The target is a homeodomain-like domain-containing protein from Bacteroidales.

Target sequence: MQMNKRIKNILRCYAAGMGIKETASTFHTSRNTVRKYVRLFLSSGKSIDQLLSLSEEQLHEMFVGTESRRR

Starting antibody Fv, heavy (HC) and light (LC) chains, each numbered sequentially: VH: QVQLLESGGKLVKPGGSLRLSCAASGFTISRYKMIWIRQAPGKGLEWISYINATTGSTIYADSLMGRFTISRDNAKNSLYLQMNSLRTEDTAVYYCAREDHGFYNPDNIGEYIDHWGQGTLVTVSS VL: DIVMTQSPLSLPVTPGEPASISCRSSQSLLEDDGVDYLEWYLQKPGQSPQLLIYLNSNRASGVPDRFSGSGSGTDFTLKISRVEAEDAGVYYCMQNNDSPITFGGGTKVEIK

The two are predicted to dock like this:
Amino acid sequence: MQMNKRIKNILRCYAAGMGIKETASTFHTSRNTVRKYVRLFLSSGKSIDQLLSLSEEQLHEMFVGTESRRR
Amino acid sequence: QVQLLESGGKLVKPGGSLRLSCAASGFTISRYKMIWIRQAPGKGLEWISYINATTGSTIYADSLMGRFTISRDNAKNSLYLQMNSLRTEDTAVYYCAREDHGFYNPDNIGEYIDHWGQGTLVTVSS
Amino acid sequence: DIVMTQSPLSLPVTPGEPASISCRSSQSLLEDDGVDYLEWYLQKPGQSPQLLIYLNSNRASGVPDRFSGSGSGTDFTLKISRVEAEDAGVYYCMQNNDSPITFGGGTKVEIK
Repeated sequence: MQMNKRIKNILRCYAAGMGIKETASTFHTSRNTVRKYVRLFLSSGKSIDQLLSLSEEQLHEMFVGTESRRR
Repeated sequence: QVQLLESGGKLVKPGGSLRLSCAASGFTISRYKMIWIRQAPGKGLEWISYINATTGSTIYADSLMGRFTISRDNAKNSLYLQMNSLRTEDTAVYYCAREDHGFYNPDNIGEYIDHWGQGTLVTVSS
Repeated sequence: DIVMTQSPLSLPVTPGEPASISCRSSQSLLEDDGVDYLEWYLQKPGQSPQLLIYLNSNRASGVPDRFSGSGSGTDFTLKISRVEAEDAGVYYCMQNNDSPITFGGGTKVEIK
């Protein structure tokens, strides 16, 4: 839940023109973390509006869902 | 079609002031980091300042000692450089530039300057 | 400030021959994301600079595949496999890893 909100906010700023370096600084996270989320976003083929409209489950699957082995 | 057109360069005396403009077309200026870079005649390239896209935060080269101010007007889609206390060493062609962040390519994500204007000449001389 | 040092300062080349330009940074440009924030530009006589290579190894749109960038960290190379007359001009490397943004001193490529 909070992770999904953080990811959305990062991607909203990136889509508005904030680069990797400034986004990482703004959200107090690594450049590698921001790059990971941006890569997943761009690879999805979705617009920022489509991404922000996804359900919590869809966002979890897109950004975190490959970790299902630890259920 | 991305275009950047600088204007306002002219001859000014040392100690004078000058405001440069950069008209942007083909994109929304507030969505990109915008940059001023200069080149003294026969010399290399020197970064002056940039203004960040979303936040509008600014940063300047230390060598300017607070004499220059970058700003933008989103309604006019224009970037500005206010130059005060001009010195002969400020004589240069001044370029406006746009930094992109690879928005369309998941394999090449990162920041790079993709467009430069044609430049405007500032001459500071007695 | 990150100092960018280019060599050679001048490079006369016969058309069809290869050319190689070196750029060294005073600090590593490689960050935790595995990316070297290094760009190469060409400034043809009377023109503004144009982007050739971004993120060290990616060709900008419309740049011929005879141009390639390599290296990492502090040592970078721009190679032109077969120089053409239109390649004449001054080549600059630039780091965009940290502020202030800094440029190399330039390498003038002259076609003989």

All structures and binding effects here were computed, not measured.

The first design combined HC G102->Y and P106->Y with LC D33->T and V35->L. G102 grazed target Y14, P106 contacted target R39 and L42, and both LC residues met target R35, D33 through a salt bridge. Against the target, this set made for a much worse predicted binder. No reliable pose emerged, though the lost charge or added bulk may have mattered. The starting sequence remained the baseline.

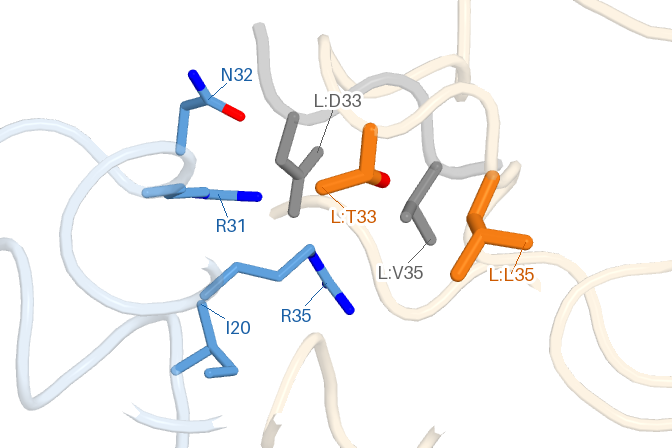
LC D33->T and V35->L overlaid on the earlier pose near target R31, N32 and R35, with old side chains gray, new ones orange and target residues blue. Dashes in these pictures mark polar contacts in a single prediction; only those that persist from model to model count as bonds in the text.

Next came HC S30->G, P106->A and E111->K with LC N96->E. S30 brushed target A16, E111 lay along target G19 to K21, and N96 hydrogen-bonded to K21. The predicted effect on affinity was strongly detrimental. The pose was uncertain, but a lysine beside target K21 plausibly introduced repulsion.

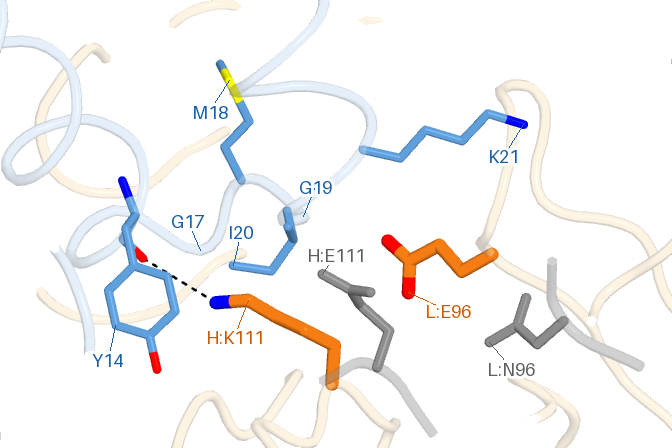
HC E111->K and LC N96->E near target G19, I20 and K21.

HC T54->I and G110->S changed a residue resting on target M18 and one skimming target R35. What the pair did, basically, was reduce predicted binding. Without a trustworthy pose, the cause remained unclear.

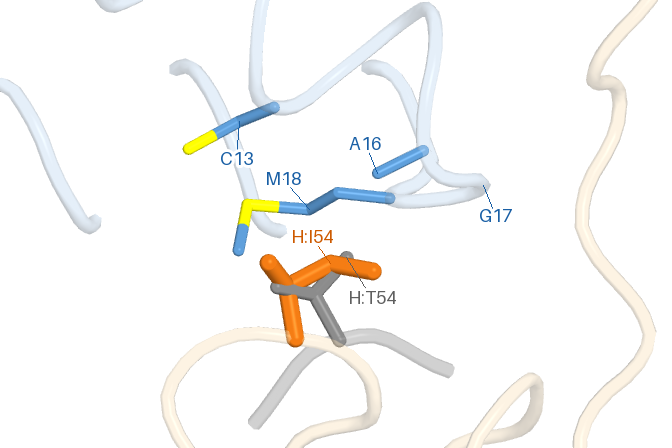
HC T54->I near target A16, G17 and M18.

HC H101->R came with LC E31->D. The histidine hydrogen-bonded to target Y14 and lay against G17 and G19, while the glutamate touched target R31. Per the model, these mutations probably boosted affinity, and they entered the baseline. HC R101 kept a bond to the Y14 backbone, and new salt bridges joined LC D31 to target R35 and HC E99 to target K21. Better charge pairing may have outweighed lost packing on target Y14 and L42.

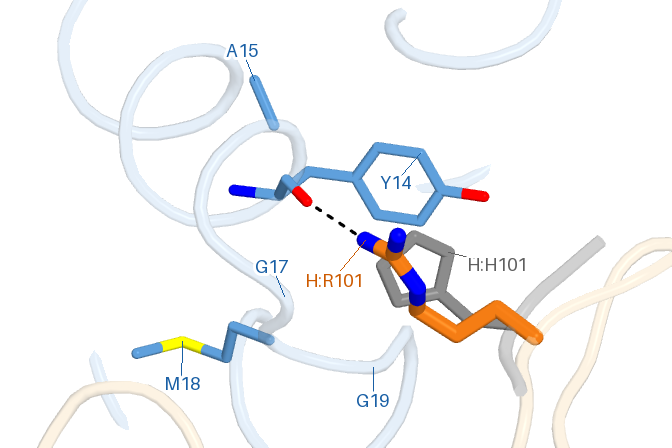
HC H101->R beside target Y14, G17 and G19.

HC R101->V and G110->D replaced that arginine and a glycine just reaching target I20. Once both were in the sequence, predicted affinity was about unchanged, so the baseline stayed. V101 lost target Y14 and nearby backbone bonds disappeared, but D110 formed a salt bridge with target R35, perhaps compensating.

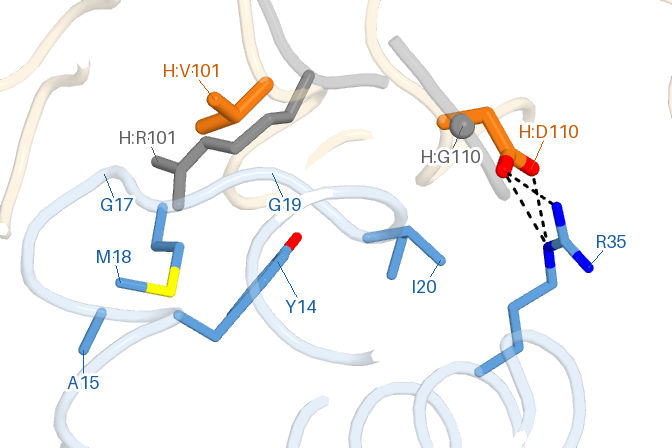
HC R101->V and G110->D with target Y14, G17 and R35.

Another design joined HC T55->Y and I109->E with LC D33->W and V35->D. T55 hydrogen-bonded to target E22, I109 nestled among target I20, R35, V38 and R39, and both LC residues contacted R35. Following these mutations, the modelled complex showed severely impaired binding and no dependable pose. Putting charge against a partly hydrophobic patch was one possible cost.

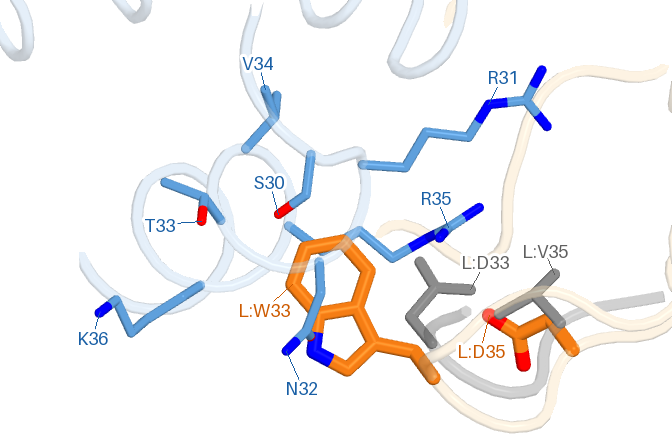
LC D33->W and V35->D overlaid on the earlier pose near target N32 and R35.

HC Y32->H and E111->D were tried with LC D31->E and Y37->A. Y32 had no steady contact, E111 bonded to the target I20 backbone, and D31 and Y37 both engaged target R35. Against the target, this made for an essentially unchanged predicted binder, and it was not kept. A37 lost contact, while D111 formed a salt bridge with target K21 and LC E31 bridged target R31 and R35. Gains and losses apparently balanced.

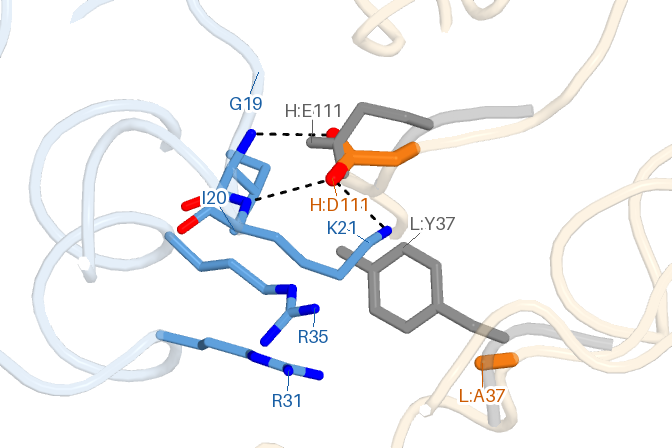
HC E111->D and LC Y37->A near target I20, K21 and R35.

HC T54->V and D107->T altered a threonine now against target A16 and an aspartate at the edge of target R39. The expected effect on affinity was beneficial, and this became the baseline. V54 covered target A16 and G17, T107 made no steady contact, and LC D32 gained a bond to the target N32 backbone. A compact nonpolar side chain may have suited this spot, although neither mutation was tested alone.

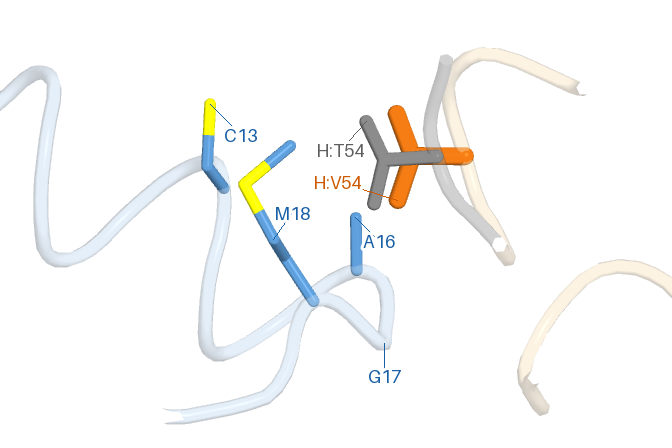
HC T54->V beside target A16 and G17.

The next design carried HC N52->S, I109->P and E111->D with LC D33->S. N52 hydrogen-bonded to target E22, I109 and D33 flanked target R35, and E111 bonded to the backbone of target I20 and K21. What these mutations did was boost predicted binding, and all were carried forward. S52 and D111 preserved those hydrogen bonds, P109 kept a backbone bond to R35 and packing on target V38 and R39, and S33 hydrogen-bonded to R35. HC R101 and F103 gained backbone bonds around target Y14, suggesting that smaller side chains and a stiffer loop seated the antibody better.

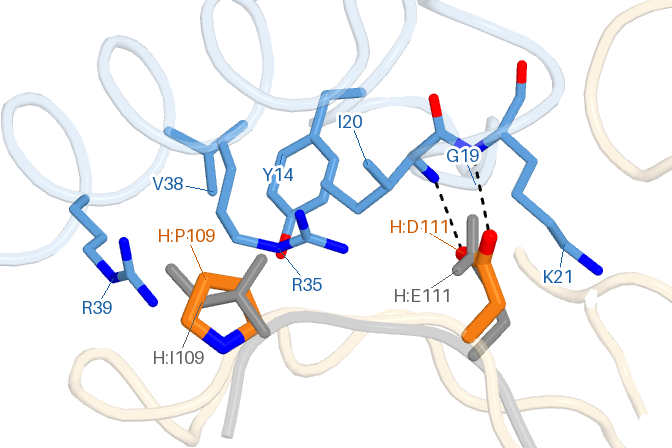
HC I109->P and E111->D along target I20, K21, R35, V38 and R39.

HC S52->D, E99->D and F103->Q were combined with LC V35->I. S52 bonded to target E22, E99 grazed target K21, F103 lay against target Y14, A15, F41 and L42, and V35 touched target R35. Per the model, affinity probably fell sharply. No pose was convincing, but an acid facing E22 and the loss of the aromatic ring were both plausible causes.

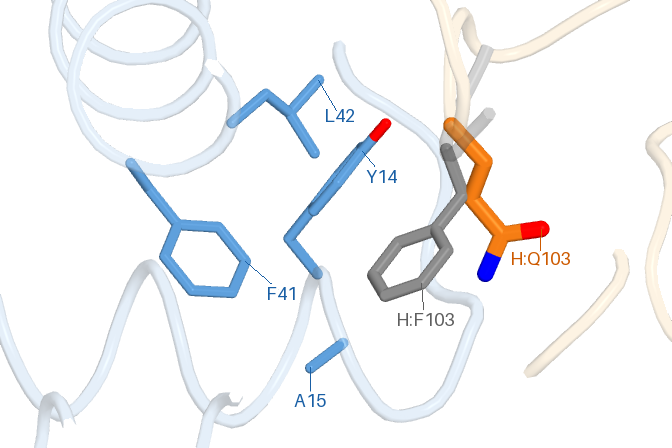
HC F103->Q near target Y14, A15, F41 and L42.

HC S52->K, F103->W and D111->V came with LC Y37->W, changing residues that met target E22, the Y14 patch, the I20 and K21 backbone, and R35, respectively. Once these were in, predicted affinity was far lower and the pose unresolved. Valine could not accept the aspartate's hydrogen bonds, and the larger residues may have crowded the interface.

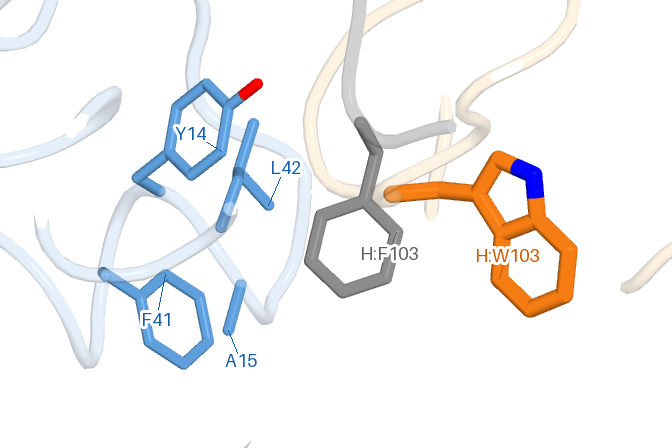
HC F103->W overlaid on the earlier pose near target Y14, F41 and L42.

LC S33->D and I101->L changed a serine bonded to target R35 and an isoleucine with no steady contact. Following these mutations, the complex showed about the same predicted binding, and the baseline stood. D33 restored the salt bridge while L101 stayed out of contact, so a neutral hydrogen bond to R35 seemed sufficient here.

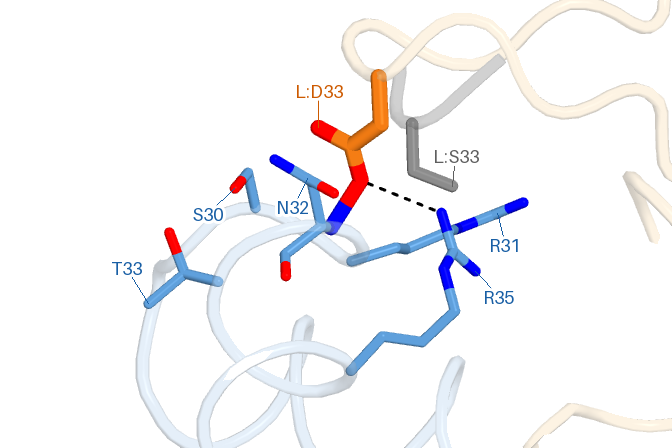
LC S33->D beside target N32 and R35.

HC S52->F and P106->T replaced the serine bonded to target E22 and the proline against target L42. Against the target, the pair made for a far worse predicted binder. Both new residues still touched those partners, but F52 offered no hydrogen bond, and T106 may have loosened the loop.

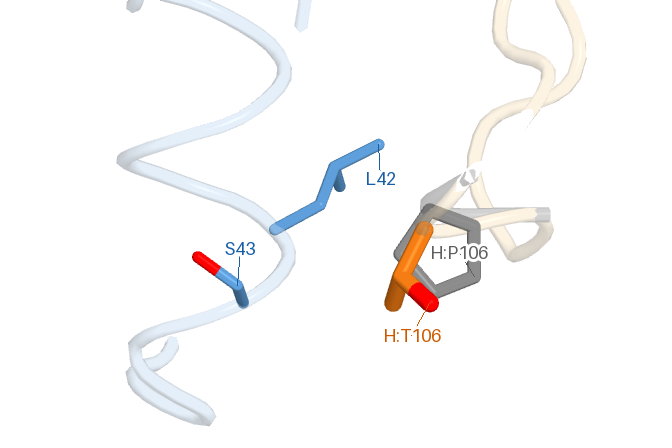
HC P106->T near target L42 and S43.

HC S30->A and F103->P altered a serine brushing target A16 and the phenylalanine on the Y14 patch. The computed effect on affinity was heavily detrimental. Neither new residue held a steady contact. Proline lacks both the aromatic ring and a backbone NH, making it the likelier culprit.

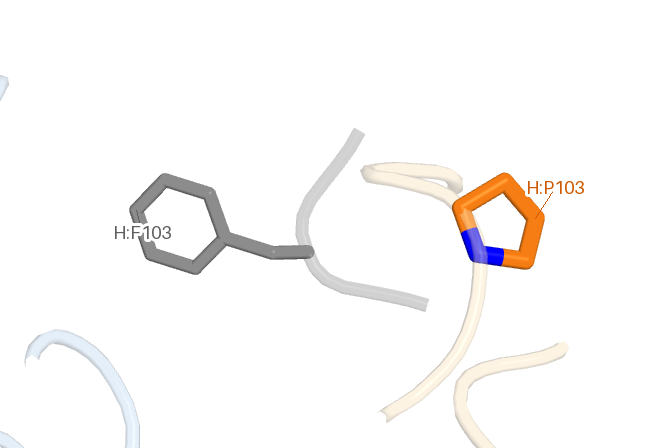
HC F103->P, with the old binder overlaid on the new pose and no target residue close enough to draw.

HC R101->K, G102->N and D111->W were joined by LC Y37->K. R101 and G102 bonded to target Y14, D111 to the target I20 and K21 backbone, and Y37 to target R35. What this set did was greatly reduce predicted binding, leaving no credible pose. Tryptophan probably fitted the aspartate's site poorly, and LC K37 would have faced positive charges.

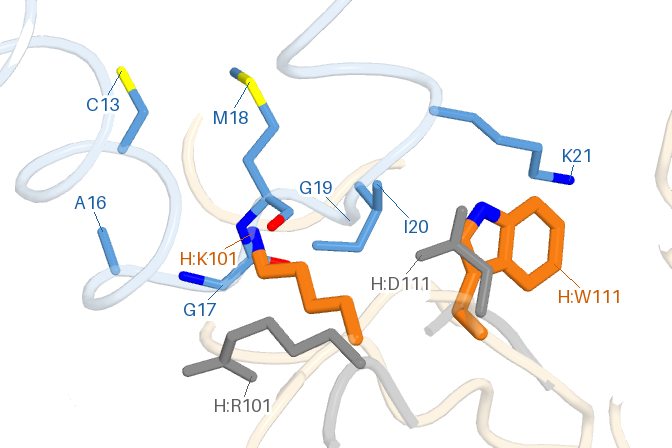
HC R101->K and D111->W overlaid on the earlier pose near target G17, I20 and K21.

HC S52->K was also tried with LC D32->P, Y37->W and N97->K. S52 bonded to target E22, Y37 to target R35, and D32 and N97 to target R31. Per the model, these mutations probably lowered affinity. K52 touched E22 without a salt bridge, P32 lost contact, W37 traded its hydrogen bond for packing, and K97 kept only a backbone bond. The added packing apparently could not replace the polar contacts.

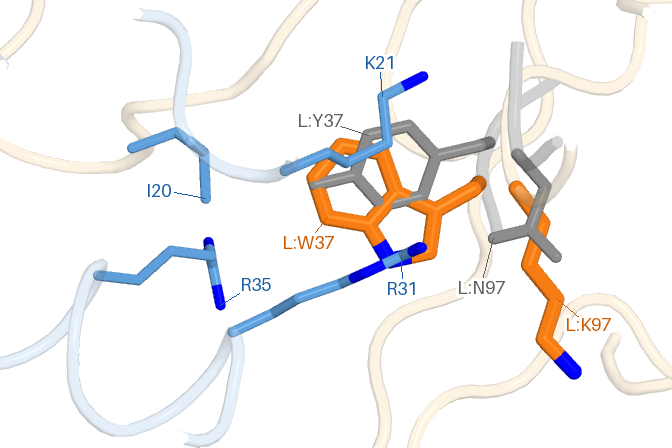
LC Y37->W and N97->K near target K21, R31 and R35.

HC A53->P and R101->I changed an alanine on target G17 and the arginine bonded to the backbone of target Y14 and A15. Once both were in the sequence, expected affinity was lower. P53 still touched G17, but I101 lacked the side-chain hydrogen bonds and HC F103 lost its hold on Y14, which may explain the decline.

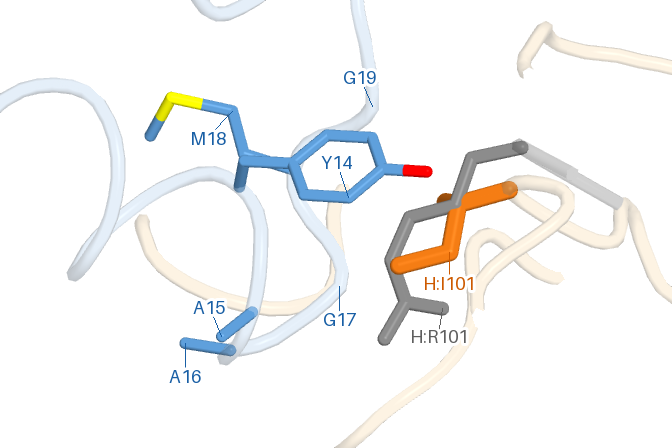
HC R101->I beside target Y14, A15 and G17.

The best design overall carried HC N52->S, T54->V, H101->R, D107->T, I109->P and E111->D with LC E31->D and D33->S. It was predicted to bind far better than the start, with moderate confidence in its interface.

Final sequence: VH: QVQLLESGGKLVKPGGSLRLSCAASGFTISRYKMIWIRQAPGKGLEWISYISAVTGSTIYADSLMGRFTISRDNAKNSLYLQMNSLRTEDTAVYYCAREDRGFYNPTNPGDYIDHWGQGTLVTVSS VL: DIVMTQSPLSLPVTPGEPASISCRSSQSLLDDSGVDYLEWYLQKPGQSPQLLIYLNSNRASGVPDRFSGSGSGTDFTLKISRVEAEDAGVYYCMQNNDSPITFGGGTKVEIK

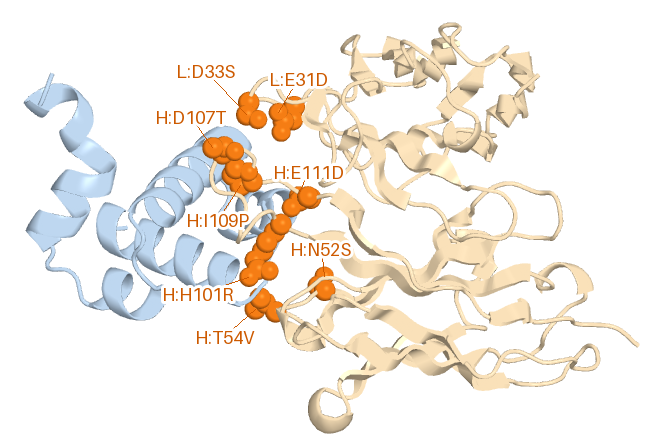
The whole final complex, with the target pale blue, the binder pale orange and side chains that differ from the start as orange spheres.

The predictions favored an HC loop with arginine at 101 bonding to the backbone of target Y14 and A15, phenylalanine at 103 covering target Y14, F41 and L42, and prolines at 106 and 109 against target L42, V38 and R39. HC 111 was best served by an acid accepting hydrogen bonds from the target I20 and K21 backbone. Small polar residues at HC 52 and 55 suited target E22, and valine at HC 54 suited target A16 to M18.

On the LC, the predictions favored an acid at 31 for target R31 and R35, serine or aspartate at 33 for R35, and asparagines at 96 and 97 for target K21 and R31. They disfavored designs with bulky or charged residues at HC 52, a non-acidic residue at HC 111, or replacements of HC F103, HC P106 or LC V35. Because mutations always came in groups, these preferences remained inferences.